# Swapping side chains on a nanobody against a DUF3297 protein

The target was a DUF3297 family protein from Comamonadaceae.

Target sequence: MNDTTQPQPAPALPDHLSADPRSPHHVAAVFEHDIGIRLNDKERHDVEEYCISEGWVKVPAGKTLDRKGKPLLIKIKGKVEAYYR

Starting nanobody, numbered sequentially along the chain: QVQLVESGGGSVQAGGSLRLSCAASGNTDSLIIVGWFRQAPGKEREGVAALNIVLGIPYYADSVKGRFTVSLDNAKNTVYLQMNSLKPEDTALYYCAADDAVVEGTFDNPSDYEYWGQGTQVTVSA

Here is the predicted structure of the unmutated complex.
Amino acid sequence: MNDTTQPQPAPALPDHLSADPRSPHHVAAVFEHDIGIRLNDKERHDVEEYCISEGWVKVPAGKTLDRKGKPLLIKIKGKVEAYYR
Amino acid sequence: QVQLVESGGGSVQAGGSLRLSCAASGNTDSLIIVGWFRQAPGKEREGVAALNIVLGIPYYADSVKGRFTVSLDNAKNTVYLQMNSLKPEDTALYYCAADDAVVEGTFDNPSDYEYWGQGTQVTVSA
Repeated sequence: MNDTTQPQPAPALPDHLSADPRSPHHVAAVFEHDIGIRLNDKERHDVEEYCISEGWVKVPAGKTLDRKGKPLLIKIKGKVEAYYR
Repeated sequence: QVQLVESGGGSVQAGGSLRLSCAASGNTDSLIIVGWFRQAPGKEREGVAALNIVLGIPYYADSVKGRFTVSLDNAKNTVYLQMNSLKPEDTALYYCAADDAVVEGTFDNPSDYEYWGQGTQVTVSA
């Protein structure tokens, strides 16, 4: 039986990842680690979802909510890099 | 699955005004940006104006700043282009375009827009 208290090794960062636990693109193991995101070579700290192959991130539109009461997100196209810190 | 229909084009004398409409239908909830493009005979299609319809942020080409205004009517899913102080060089076929994403630092690249209307003609006579 594995009885370690150390974090598991970080899994490979997926091409498409969402911070929303209800998303099919949520991978809980990834969020046990500190993740950095760059868009067009500039680090962002507000990314809720990304897709590297499609080249976009989603970020909150301030405190605006959608019709379902969830934070409204804006998709921004660009070069996306994800990494562990 | 988004359809865009432009209307409001026509003929006007220089100095006049027109308001173009871009009515969106279908699966419009994902749209983030609506852009206006125009193409005159013998010229390339050029970006004129755009509106981030989520944040309400407008963008304008230098050639139309101060004369054109974009706005949104959420209830009608319609974006307007108010064109004032029209000049003969504004004569063109005007297209509405839309996309579910923005590109930082630019609004006027046609390849960044997935959905396009069929166009409405604006003719400005001297």

All structures and changes in binding described here were predicted by computation, not measured.

1. The first candidate made D99S/V102R in the binder's CDR3 loop. D99 had formed a salt bridge with target K77, while V102 had rested against target I76 and hydrogen-bonded, backbone to backbone, with K75 and K77. The predicted effect was strongly negative, and the starting design stayed. No reliable binding pose emerged, but removing an acid and adding an arginine near lysines may have made the charges incompatible.

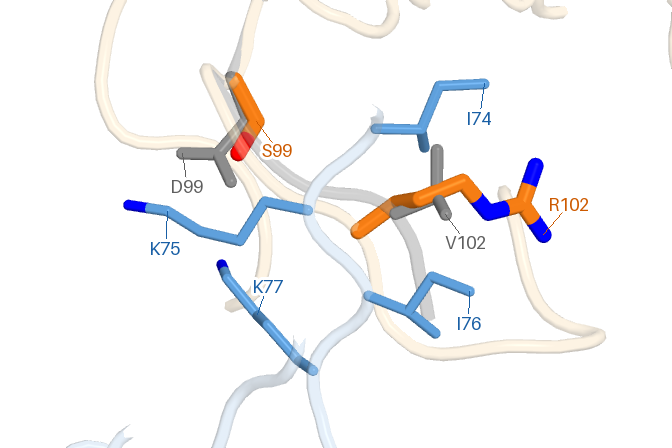
V102R and D99S, overlaid on the earlier pose near target I74 to K77, with old side chains gray, new ones orange and target residues blue. Each close-up shows one of several predicted models, with close polar atoms joined by dashes; a bond that most other predictions lack is treated as absent in the text.

2. S30D/I32M changed CDR1, where S30 had no lasting target contact and I32 had leaned on target I74. The predicted effect was positive, making this the best design so far. M32 still met I74, D30 found no steady partner, and binder V54 lost its contact with I74. These contacts did not explain the gain, and both swaps were carried forward.

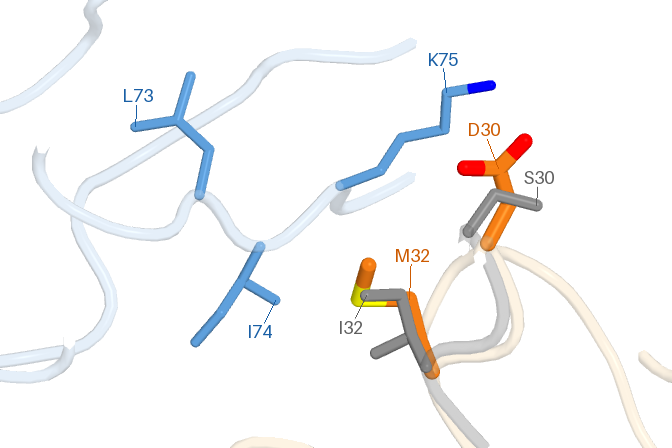
I32M and S30D with target L73, I74 and K75.

3. D29M/V102T paired a position lacking steady contact with the valine beside target I76. It had a negative predicted effect and was dropped. M29 stayed unengaged, while T102 kept the backbone hydrogen bonds but lost the packing against I76. Threonine resembles valine with a hydroxyl replacing a methyl, so it may have been too polar for that spot.

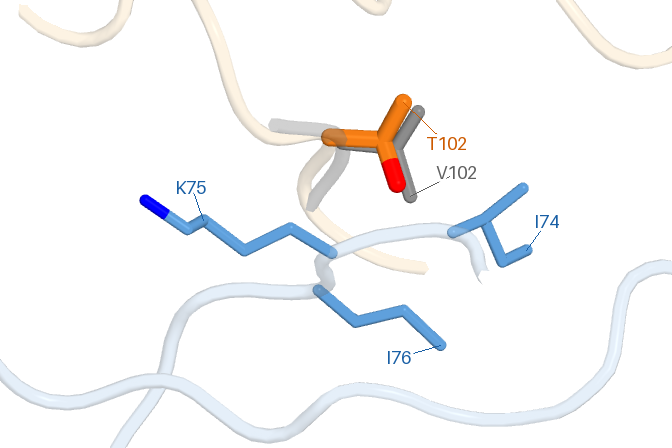
V102T beside target I74, K75 and I76.

4. D99S/V103N altered neighbors of target K77: D99 had paired with its charge, and V103 had lain against it. The effect on predicted binding was negative. S99 only grazed K77, N103 kept the packing, and binder E114 picked up a salt bridge to the lysine. That substitute bridge apparently did not make up for the swaps, and neither was kept.

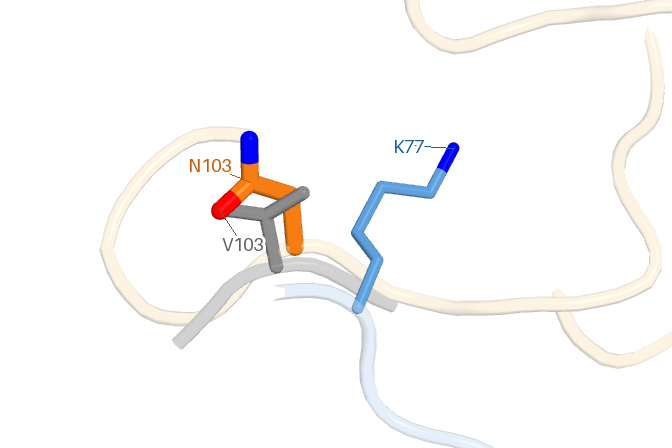
V103N next to target K77.

5. In CDR2, V54T/L55A replaced residues that by then sat against target L72 and I74, respectively. The predicted effect was roughly neutral, leaving the best design so far unchanged. T54 just brushed target L72 and L73, as A55 did A61 and I74. Loosening this hydrophobic patch cost little, suggesting that it played a supporting role.

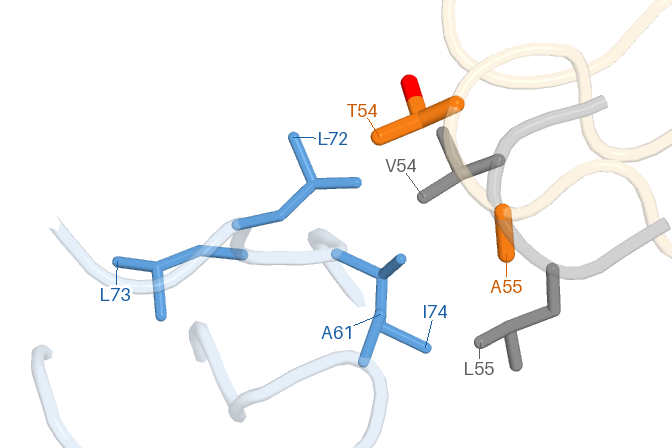
V54T and L55A with target A61, L72, L73 and I74.

6. L55I/T106R changed the leucine on target I74 and a CDR3 threonine with no stable contact. Together the swaps had a positive predicted effect, and both joined the best design so far. I55 stayed on I74, R106 had no steady partner, and binder M32 now also reached target K75. A subtly better fit around I74 was one possible reason, though neither swap could be credited alone.

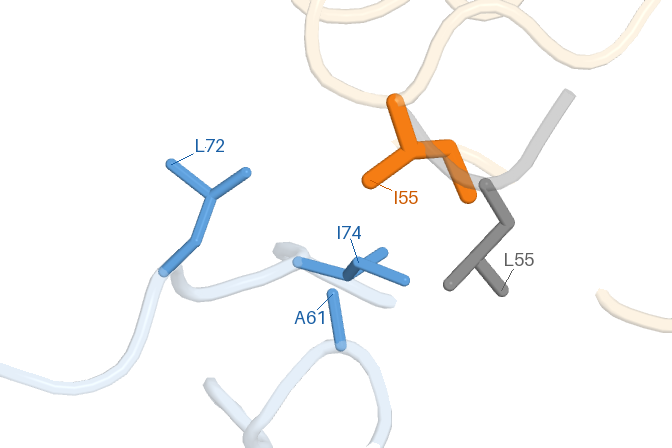
L55I near target A61, L72 and I74.

7. Next came A101W/V103S. A101 had nestled against target K75 and K77, and V103 against K77. The predicted effect was large and negative, and the candidate could not be placed on the target with confidence. Tryptophan may have crowded the neighboring backbone pairing, while serine offered less surface to the lysine's hydrocarbon stem.

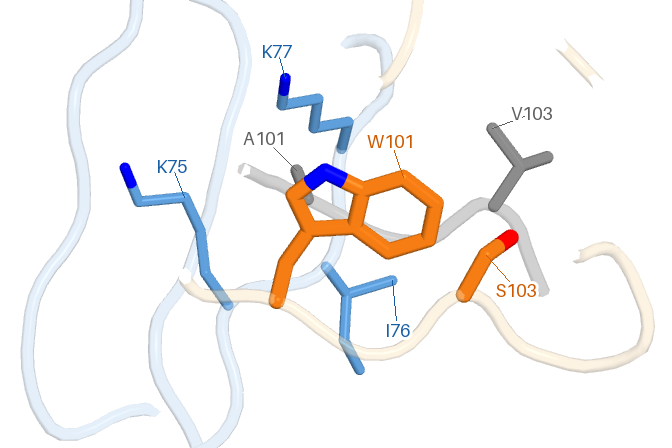
A101W and V103S with target K75, I76 and K77.

8. V102R/D112N replaced the valine on target I76 and an aspartate linked to target K77 by a backbone hydrogen bond. A strongly negative predicted effect ruled it out. As with the earlier V102R candidate, there was no dependable pose. A long, positive side chain probably suited this lysine-flanked spot poorly, although losing the charge of D112 could also have mattered.

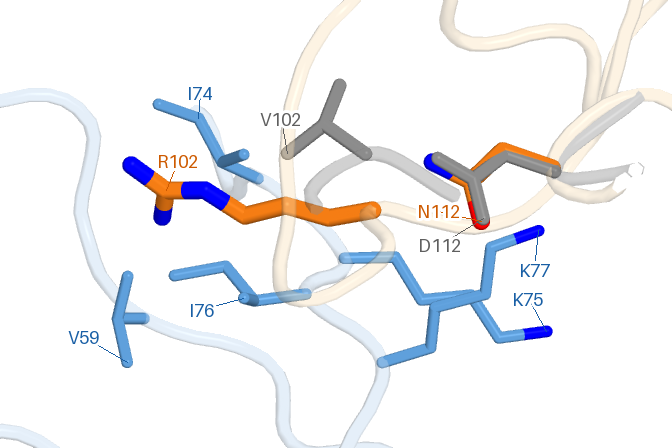
V102R and D112N, overlaid on the earlier pose, with target V59 and I74 to K77.

9. With D100Y/V102H, aromatic rings replaced the acid bridged to target K75 and the valine touching target I76. The predicted effect came out heavily negative, and the binding arrangement was too uncertain to read. Losing the charge pair, crowding the paired backbones, or both could have been responsible.

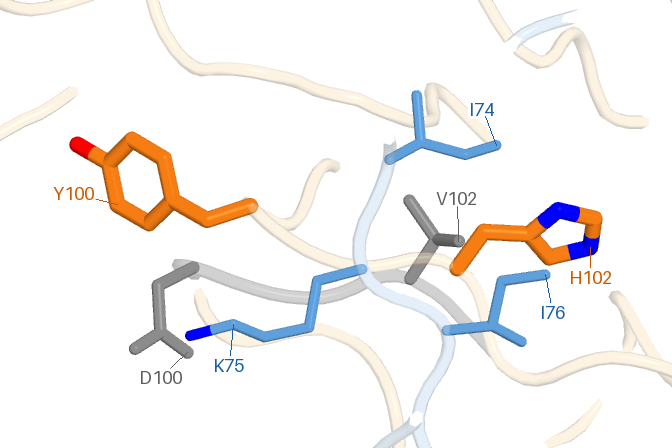
V102H and D100Y beside target I74, K75 and I76.

10. D100E/V102A lengthened the acid that paired with target K75 and trimmed the side chain on target I76. For predicted binding, the effect was strongly negative. A102 held the backbone hydrogen bonds without packing against I76, E100 hardly reached K75, and binder I55 came off target I74. Keeping the charge and backbone pairing was apparently not enough without side chains that fitted.

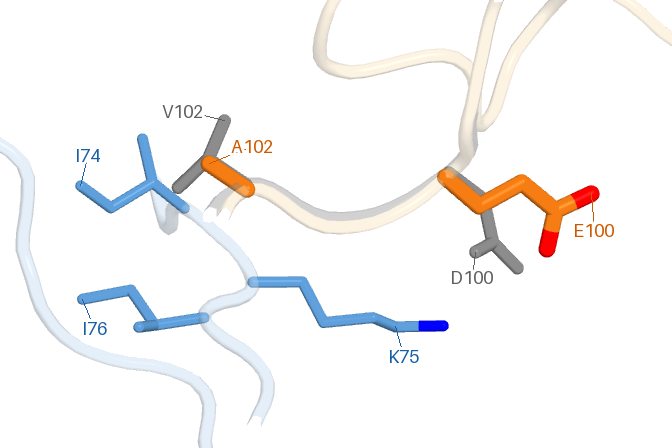
V102A and D100E with target I74, K75 and I76.

11. V103T/R106T changed the valine against target K77 and returned position 106, which had no steady contact, to its original threonine. The predicted effect was negative, so V103 and R106 stayed. T103 only skimmed K77, and T106 remained unengaged. Weaker packing was a plausible cause, but undoing T106R may have contributed.

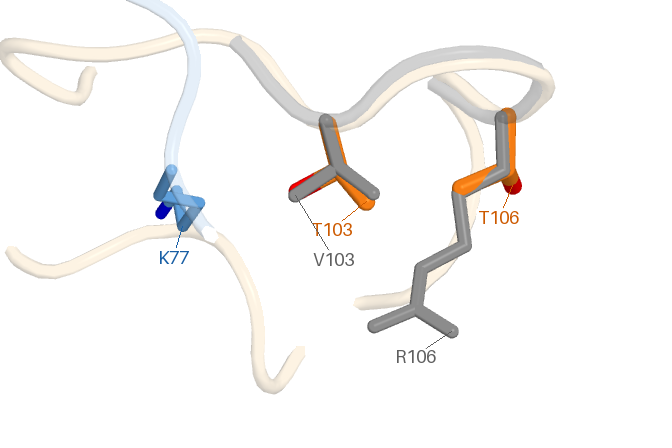
V103T and R106T with target K77.

12. N52D/I55W changed CDR2 residues facing target I74, which N52 had touched lightly and I55 more fully. This candidate's predicted effect was negative by a wide margin. D52 still grazed I74 and W55 lay against target A61 and I74, but binder M32 lost target K75. The big ring may have shifted the fit, or the new charge may have been unwelcome beside a hydrophobic residue.

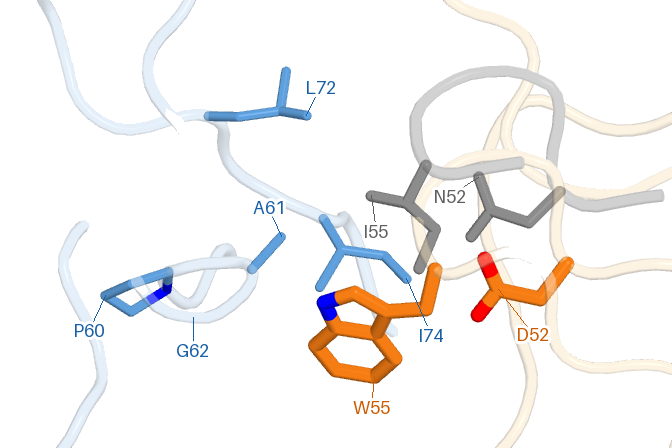
I55W and N52D near target P60, A61, G62, L72 and I74.

13. N52F/D100Y replaced the asparagine at the edge of target I74 and the aspartate paired with target K75. The predicted effect was negative. F52 made no lasting contact, Y100 only brushed K75, and binder I55 lost its hold on I74. The added rings seemed to supply nothing that could replace the salt bridge.

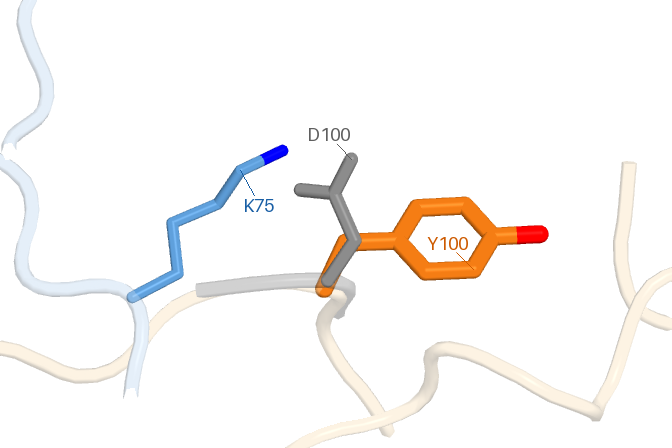
D100Y next to target K75.

14. In V103Y/D112S, both old residues had engaged target K77, V103 by packing and D112 through a backbone hydrogen bond. The result was a large negative predicted effect, with no trustworthy pose. Tyrosine may have been too bulky, or serine may have failed to support the loop as aspartate had.

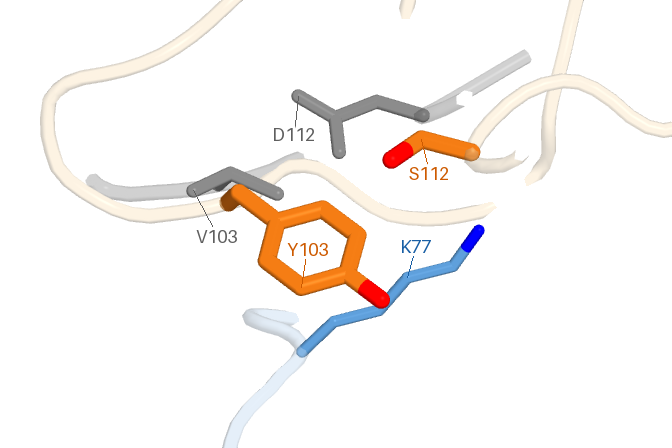
V103Y and D112S around target K77.

15. I55F/D112E enlarged the residue on target I74 and lengthened the one hydrogen-bonded to target K77. Its predicted effect proved strongly negative. The nanobody's placement was uncertain, leaving no contacts to interpret. Alongside the I55W candidate, it hinted that position 55 had little room for rings, though D112E could equally have been the cause.

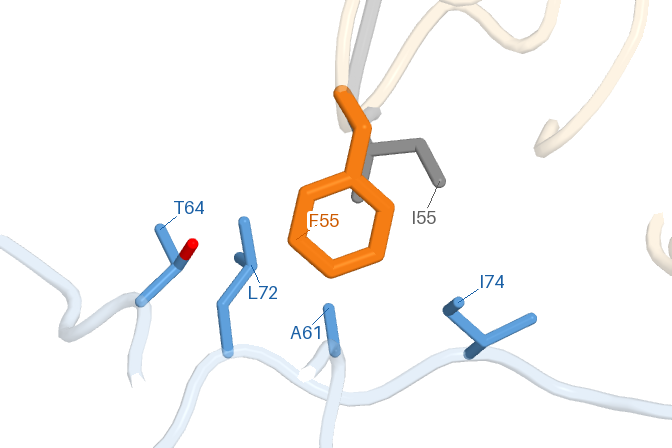
I55F, overlaid on the earlier pose, with target A61, T64, L72 and I74.

16. A101Y/D112E changed the alanine against target K75 and K77 along with the aspartate bonded to K77. The predicted effect was steeply negative, and no convincing complex formed. Like tryptophan before it, tyrosine may not have fitted in alanine's space, but its share could not be separated from that of D112E.

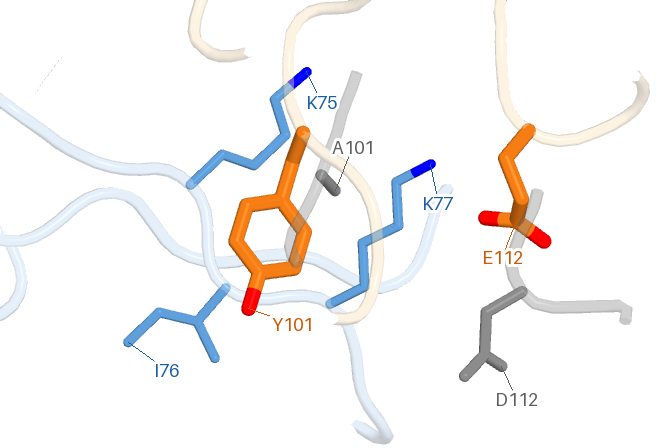
A101Y and D112E with target K75, I76 and K77.

17. D100S/D112E swapped the aspartates that had engaged target K75 and K77, respectively. The pair had a strongly negative predicted effect and gave no reliable pose. Serine could not have kept the salt bridge to K75. Every candidate containing D112E also fared this way, suggesting that side-chain length mattered at 112, although that swap was never tried alone.

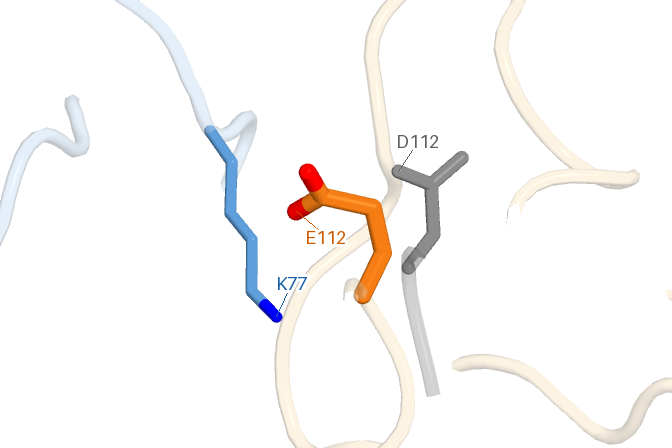
D112E beside target K77.

The best design overall was candidate 6, carrying S30D/I32M/L55I/T106R. Relative to the start, the predicted effect was strongly positive, and confidence in the modelled interface was moderate.

Final sequence: QVQLVESGGGSVQAGGSLRLSCAASGNTDDLMIVGWFRQAPGKEREGVAALNIVIGIPYYADSVKGRFTVSLDNAKNTVYLQMNSLKPEDTALYYCAADDAVVEGRFDNPSDYEYWGQGTQVTVSA

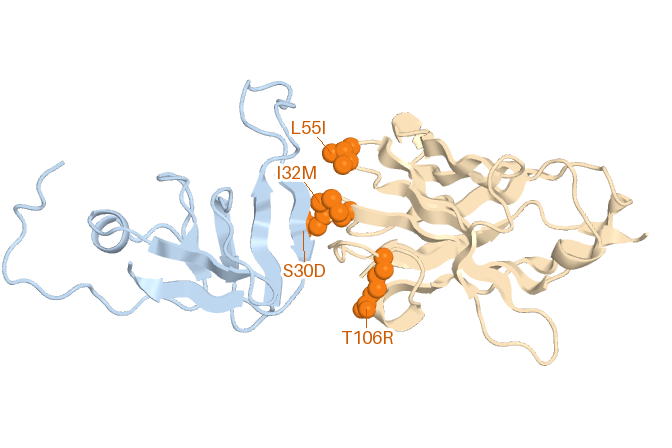
The final complex, with the target pale blue, the binder pale orange and side chains that differ from the start as orange spheres.

Against this target, the predictions favored a CDR3 whose backbone paired with the target strand at K75 and K77. Compact, nonpolar binder side chains suited that stretch: A101 against the lysines, V102 on target I76 and V103 along K77. Acids surrounded them, with binder D99, D100 and E104 bridging to target K77, K75 and R44, respectively, and binder D112 hydrogen-bonding to K77. Every candidate that changed positions 99 to 103 or 112 lost ground, always with two swaps at once. E104 was never varied.

The predicted gains came outside that core. The favored design placed nonaromatic hydrophobic side chains on the adjoining patch, with M32 and I55 on target I74 and the more tolerant V54 on target L72. It also carried D30 and R106, whose roles the contacts left unexplained.

The predictions argued against aromatic rings at binder positions 52, 55 and 100 to 103, against polar or positive replacements for V102 and V103, and against trimming V102. They also favored keeping aspartate at 99, 100 and 112, since even candidates with glutamate at 100 or 112 fared far worse.